Mutating a nanobody against a STAS domain protein

The target is a STAS domain-containing protein from Pseudomonadota.

Target sequence: MIEREGNLLYVSGALTMETVAALRDLDVSVDETSALVIDLAKVETVDSAAVGLLLAWLRQAQERGMTLSYTNLPSNLVSLAQMYGVAELLPV

Starting nanobody, numbered sequentially along the chain: QLQLVESGGGLVQAGGSMRLSCAASGTDILGIMGWHRQAPGKQRELVAKIFGGRTSYDDSVKGRFTISRDNTKNTVYLQMNSLKVEDTAVYYCAAISLEDFDHTYWGQGTQVTVSS

Backbone model:
Amino acid sequence: MIEREGNLLYVSGALTMETVAALRDLDVSVDETSALVIDLAKVETVDSAAVGLLLAWLRQAQERGMTLSYTNLPSNLVSLAQMYGVAELLPV
Amino acid sequence: QLQLVESGGGLVQAGGSMRLSCAASGTDILGIMGWHRQAPGKQRELVAKIFGGRTSYDDSVKGRFTISRDNTKNTVYLQMNSLKVEDTAVYYCAAISLEDFDHTYWGQGTQVTVSS
């Protein structure tokens, strides 16, 4: 589930192989040129698809000329990103 | 399927510079690209990764090596400066899709030899 407040996106629930397909496209319809901050504090369940989603959103933001950052990453998501050797590629 | 072809390796004197290229071809979008190296008698180790304008480097090469990507040519580069004898290895291009992190696509490798 994603809820937006200005330049903040609040993500909650599961980010898994079963759920990420519906979330794949970062839906930012405004013409903002500033930063987008994605807050992950309420993400409960993750698998490797969650890491892939975060990287896919980064690519989409780059393509649109937007700055993207992540905040409040749950420890299980950080552990997965470290295990795959991609934690340093995430804009935290 | 995805094919990775390295070029640019060879012999160089210590303190010198060399640029490796990796051309990617195939049907699919590349996710994370990078370079690994394997010295004689050692395990293959990560050198650098690039994704979305962000880069990551092994500590032994920071400040000396620069990874870059030309999206229009689907090509990744490794600029290696201030080369040391310890940089002698076979250098492999690598790619990982965002949909399957357990599968790495590898090139065949290119030899870099740094002489004193």

Every structure and effect described here comes from a computed model of the interface, not from measurement.

What happens when the starting binder takes I29S/G52D/L98M/H103K? Predicted affinity is higher, and all four mutations are carried forward. The binder's G52 only grazes the target's Q62, whereas D52 makes a backbone hydrogen bond to it and a salt bridge with the target's R59. The binder's M98, like the leucine, rests on the target's L55 and A56, while positions 29 and 103 make no lasting contact. The binder's R54 and S56 lose hydrogen bonds, and its D102 gains one to the target's Y84. The new charge pair plausibly helps, but its effect is not isolated.

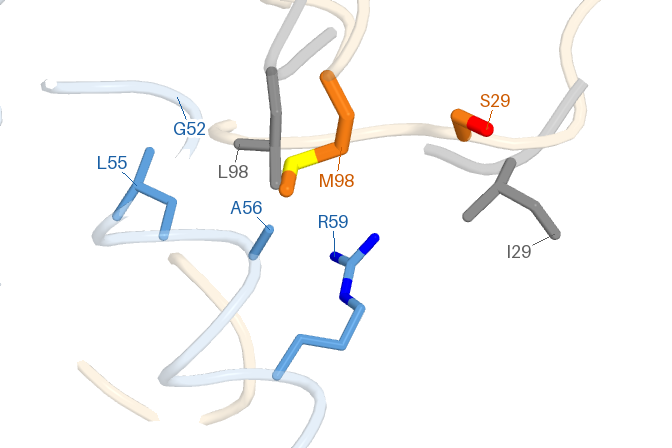
L98M and I29S with target G52, L55, A56 and R59, showing old side chains in gray, new ones in orange and target residues in blue. Dashes in these pictures mark polar contacts in a single prediction; some don't hold up in repeat predictions, and the text doesn't count them.

How does adding S56Y/D102E change things? It raises predicted affinity, making this mutant the best design so far. In CDR2, tyrosine lies against the target's E88, which serine only brushes. In CDR3, glutamate trades aspartate's hydrogen bond to the target's Y84 for one to its S48, and packs against both. Each longer side chain may close a gap.

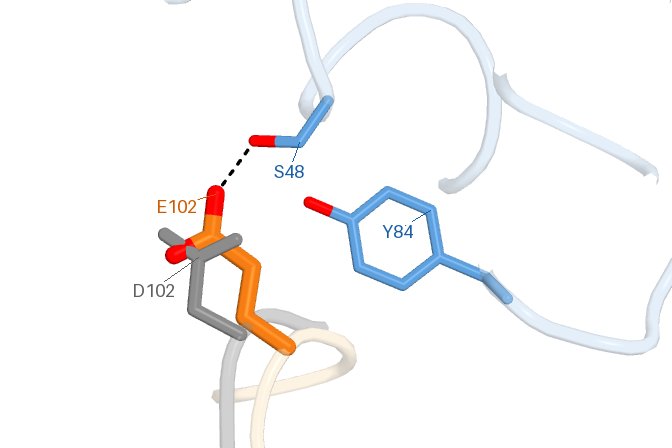
D102E with target S48 and Y84.

What would you expect from R54Y/F101M? Predicted affinity is lower, so the pair is dropped. The binder's R54, by now hydrogen-bonded again to the backbone of the target's L89, gives way to a tyrosine that packs against the target's L58 and P91 without that bond. At binder position 101, contact shifts from the target's S48 and G52 to its L55, and the neighboring E102 also lets go of S48. Either mutation could be responsible.

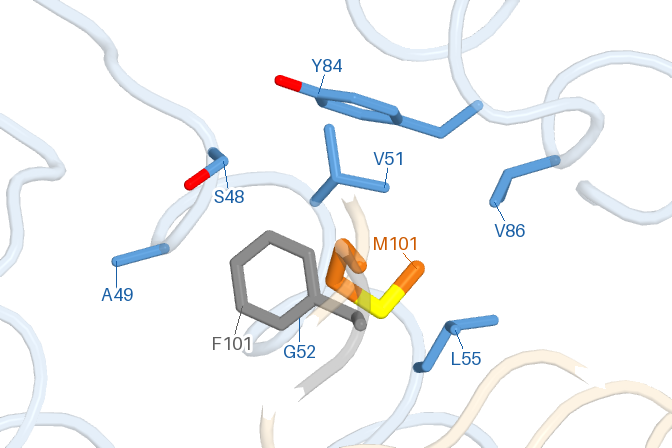
F101M amid target S48, V51, G52, L55 and Y84.

What does M98L do on its own? Predicted affinity falls sharply, and methionine stays. In the best design so far, M98 spans the target's L55, A56 and R59, while leucine misses R59. The longer, unbranched side chain may reach along this helix more easily.

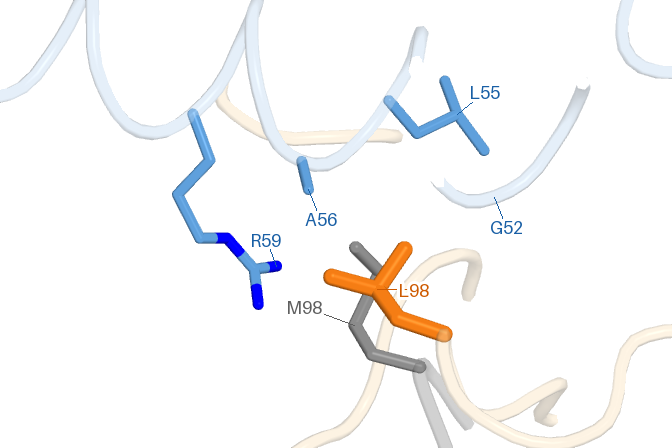
M98L beside target G52, L55, A56 and R59.

And I96S, in CDR3? This mutant has higher predicted affinity and becomes the best design so far. Isoleucine scarcely meets the target's Y84, and serine has no persistent target contact. Elsewhere, the binder's S29 gains a hydrogen bond to the target's R59, so the benefit may be indirect, through the way the loops settle.

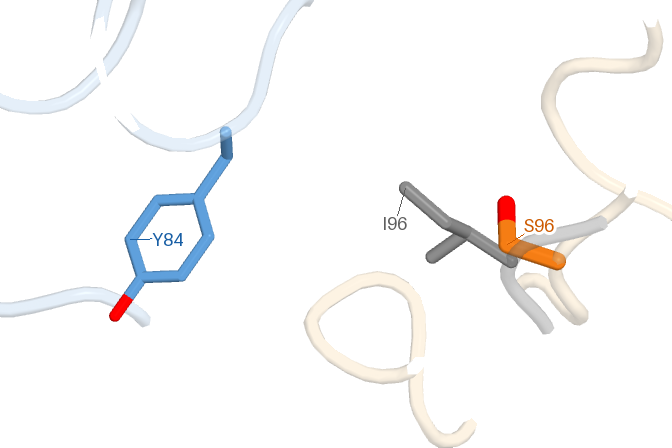
I96S with target Y84.

Suppose S29I/D52G/Y56S/M98L restores several starting residues: what follows? Predicted affinity is much lower, and none is kept. The binder loses the S29 hydrogen bond and D52 salt bridge to the target's R59, although I29 and L98 pack against that arginine. The binder's Y56 and K49 contacts with the target's E88 also loosen. Weaker holds on these charged residues probably contribute.

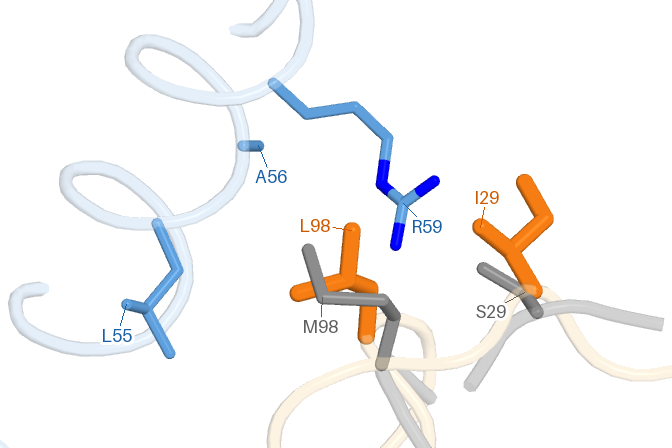
M98L and S29I with target L55, A56 and R59.

How does G31E/I32P/R54E/F101L fare? Its predicted affinity is far lower, and it is set aside. Beforehand, the binder's I32 sits on the target's V86 and L89, and its F101 fits among the target's S48, V51, G52, L55 and Y84. The mutant cannot be placed reliably, so its contacts are unknown. Proline might distort CDR1, leucine might underfill the ring's space, or the added negative charges might be unwelcome.

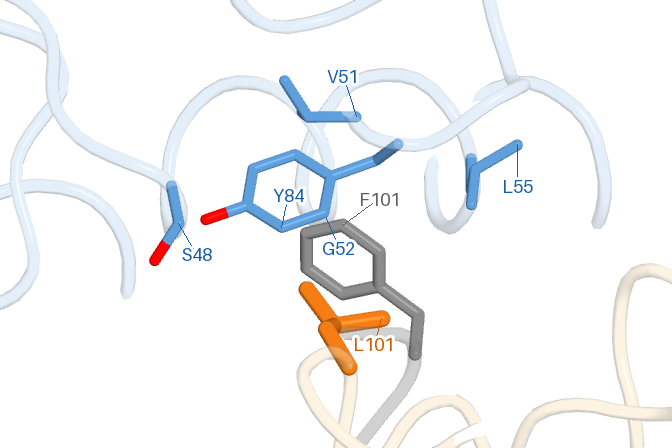
F101L, laid onto the earlier design's pose, with target S48, V51, G52, L55 and Y84.

What if D52G/M98D moves an aspartate from CDR2 to CDR3? Predicted affinity drops steeply, and the mutant is discarded. The binder's D98 does form a salt bridge with the target's R59, but that arginine loses its bridge to the binder's D52, its hydrogen bonds to S29 and L30, and its packing with F51. A salt bridge from a new direction apparently cannot replace that arrangement.

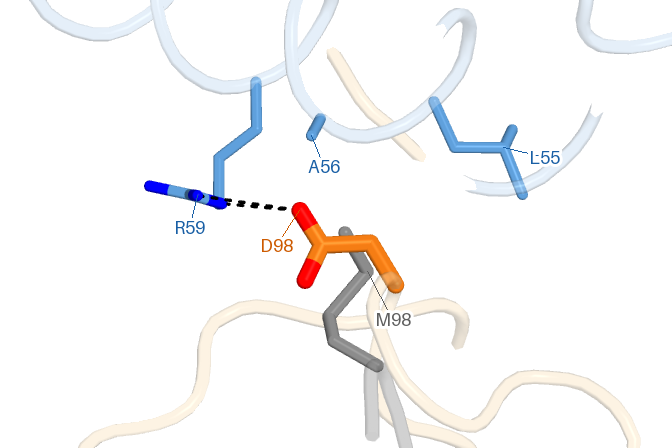
M98D beside target L55, A56 and R59.

What does M98L do now that the binder carries S96? Predicted affinity is about unchanged, and M98 is retained. This time leucine reaches the target's L55 and R59 and gives up A56. The binder's D52 gains packing against R59, while its S29 loses the hydrogen bond there. Keeping contact with R59 may be why leucine is now tolerated: the same mutation can act differently in a different background.

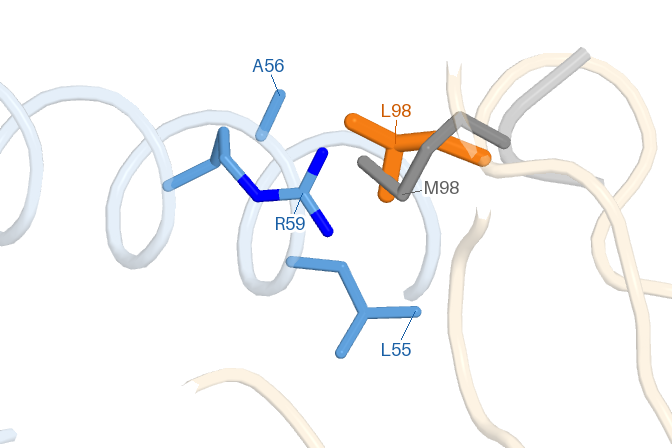
M98L with target L55, A56 and R59.

Where does D52G/R54I lead? To lower predicted affinity, so neither mutation is adopted. Isoleucine preserves arginine's packing against the target's L89 and P91, but its side chain cannot donate a hydrogen bond, and glycine removes the salt bridge to the target's R59. Packing alone seems not to make up for the lost polar contacts.

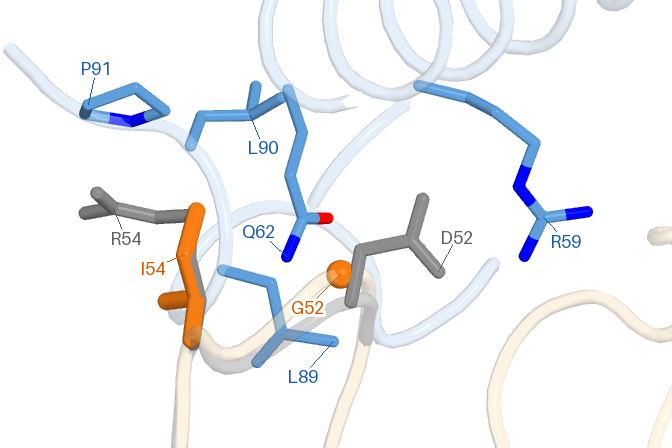
R54I and D52G with target R59, Q62, L89, L90 and P91.

What about the aromatic pair L30W/R54Y? Predicted affinity declines, and the best design so far stands. The binder's position 30 keeps its backbone hydrogen bond to the target's R59. Tyrosine again settles on the target's L58 and P91 and abandons L89. The binder's S29 also loses its bond to R59, and its F101 leaves the target's L55. Suspicion falls on R54Y, though it is not tested alone.

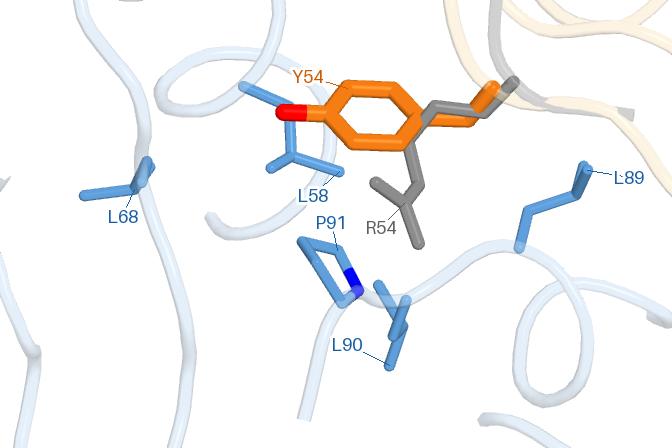
R54Y among target L58, L68, L89, L90 and P91.

How does the interface respond to K49W/M98W/F101H/E102W? Predicted affinity is far lower, and the set is rejected. The binder's K49 ordinarily hydrogen-bonds to the backbone of the target's G85 and pairs with its E88, a charge pairing tryptophan cannot offer. With no trustworthy model of this complex, crowding by the bulky rings and disruption of the CDR3 contacts remain guesses.

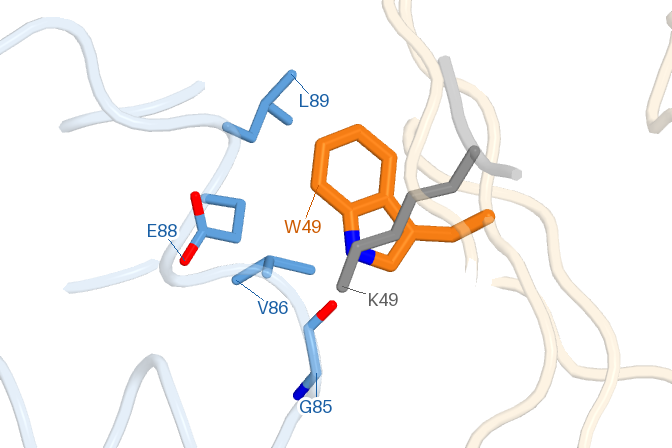
K49W with target G85, V86, E88 and L89.

What comes of shortening two side chains with R54S/E102D? A large fall in predicted affinity, so neither is kept. The original arginine reaches the target's L89 and P91, and the glutamate its S48 and Y84. Shorter residues may fall short at both sites, but the mutant's position is too uncertain to show this.

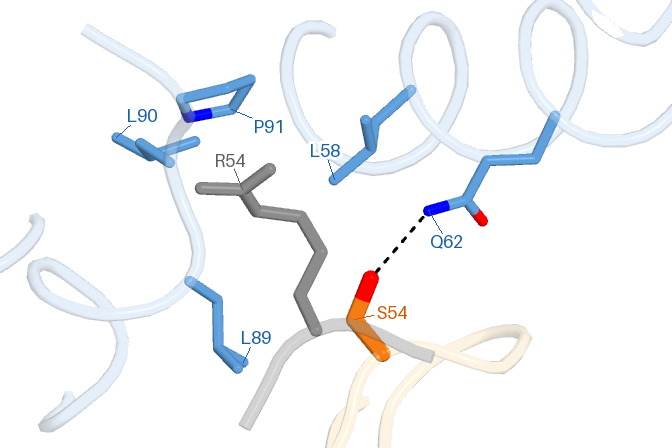
R54S with target L58, Q62, L89, L90 and P91.

How do the reversions D52G/Y56S/E102D/K103H compare? They lower predicted affinity greatly and are not carried forward. Glycine forfeits the salt bridge to the target's R59, serine hardly reaches its E88, and aspartate keeps its Y84 but loses S48. Neither residue at binder position 103 steadily touches the target, making the other mutations likelier causes.

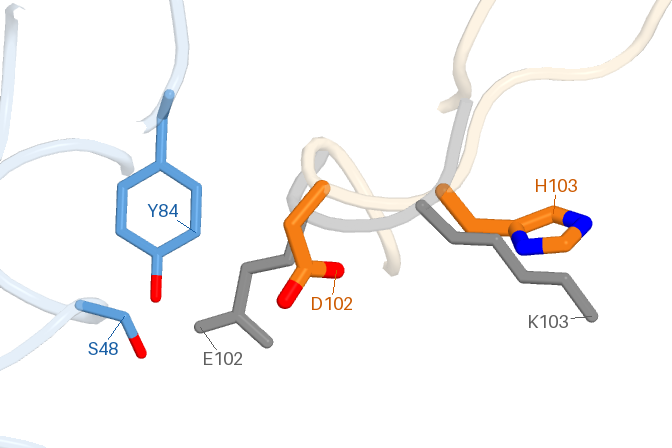
E102D and K103H with target S48 and Y84.

What does R54L do by itself? Predicted affinity is much lower, and arginine stays. Here the loss belongs to a single position. Leucine cannot supply arginine's hydrogen bond to the backbone of the target's L89, but no dependable pose emerges to confirm that cause. Isoleucine and tyrosine also lack the bond, and their mutants suffer less, so the size of this drop is unexplained.

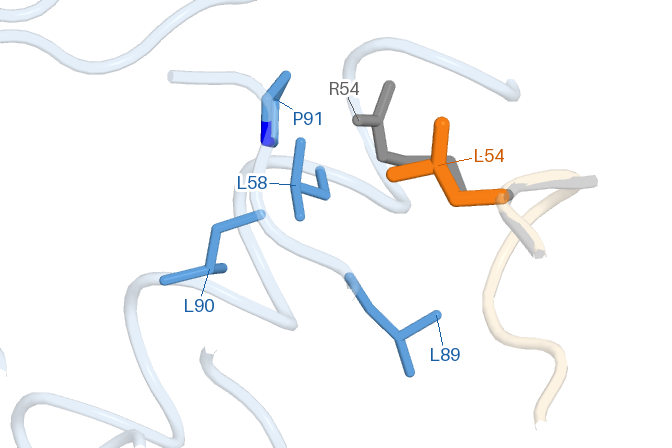
R54L, laid onto the earlier design's pose, with target L58, L89, L90 and P91.

And what of I32T/M98D? This mutant has far lower predicted affinity and is not retained. It puts polar groups where the binder's I32 meets the target's V86 and L89, and where its M98 covers the target's L55 and A56. Burying polar groups against nonpolar surfaces is generally costly, a reasonable inference here, although the mutant cannot be positioned with confidence.

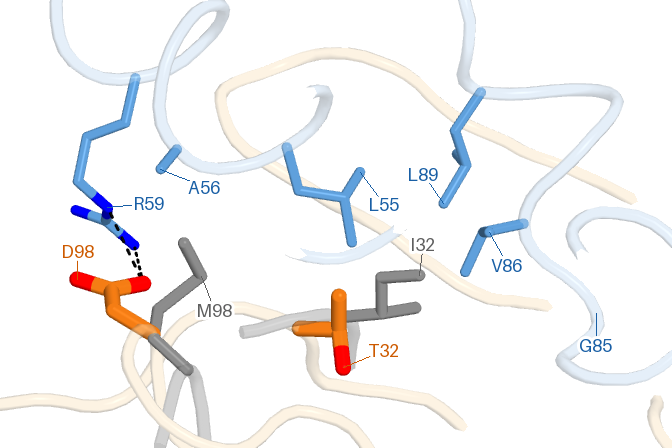
M98D and I32T with target L55, A56, R59, G85, V86 and L89.

The best design overall carries I29S/G52D/S56Y/I96S/L98M/D102E/H103K, with a confidently modelled interface and far higher predicted affinity than the starting nanobody.

Its sequence: QLQLVESGGGLVQAGGSMRLSCAASGTDSLGIMGWHRQAPGKQRELVAKIFDGRTYYDDSVKGRFTISRDNTKNTVYLQMNSLKVEDTAVYYCAASSMEDFEKTYWGQGTQVTVSS

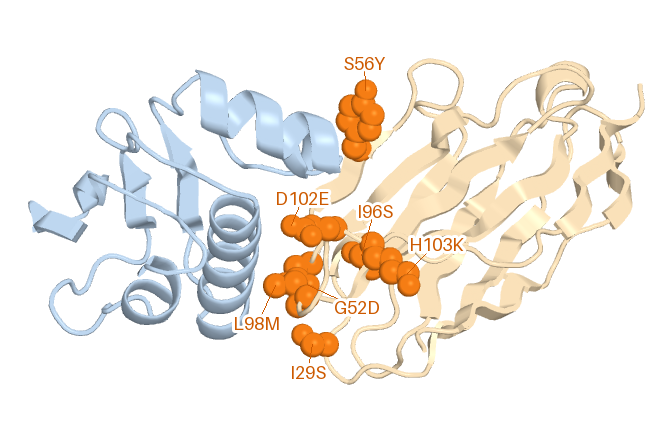
The whole final complex, with the target pale blue, the binder pale orange and side chains that differ from the start as orange spheres.

So what does this target want from a binder? The predictions favor nonpolar side chains over its hydrophobic surface: the binder's I32 on the target's V86 and L89, F51 on its L55 and L58, F101 among its V51, L55 and Y84, and M98 along its L55, A56 and R59. Leucine can stand in at binder position 98, but only in one of the backgrounds where it is tried alone.

Around that core, they favor partners matched in charge and reach. The target's R59 takes the binder's D52 and hydrogen bonds from CDR1, its E88 takes the binder's K49 and Y56, and its S48 takes the binder's E102. Arginine at binder position 54 holds the target's L89 and P91, and serine is preferred to isoleucine at binder position 96 despite making no steady contact.

The predictions argue against replacing the binder's R54, removing its D52, shortening its Y56 or E102, and putting polar or oversized residues into the hydrophobic core. Only binder positions 54, 96 and 98 are tested singly, so the remaining advice rests on combined mutations and modelled contacts.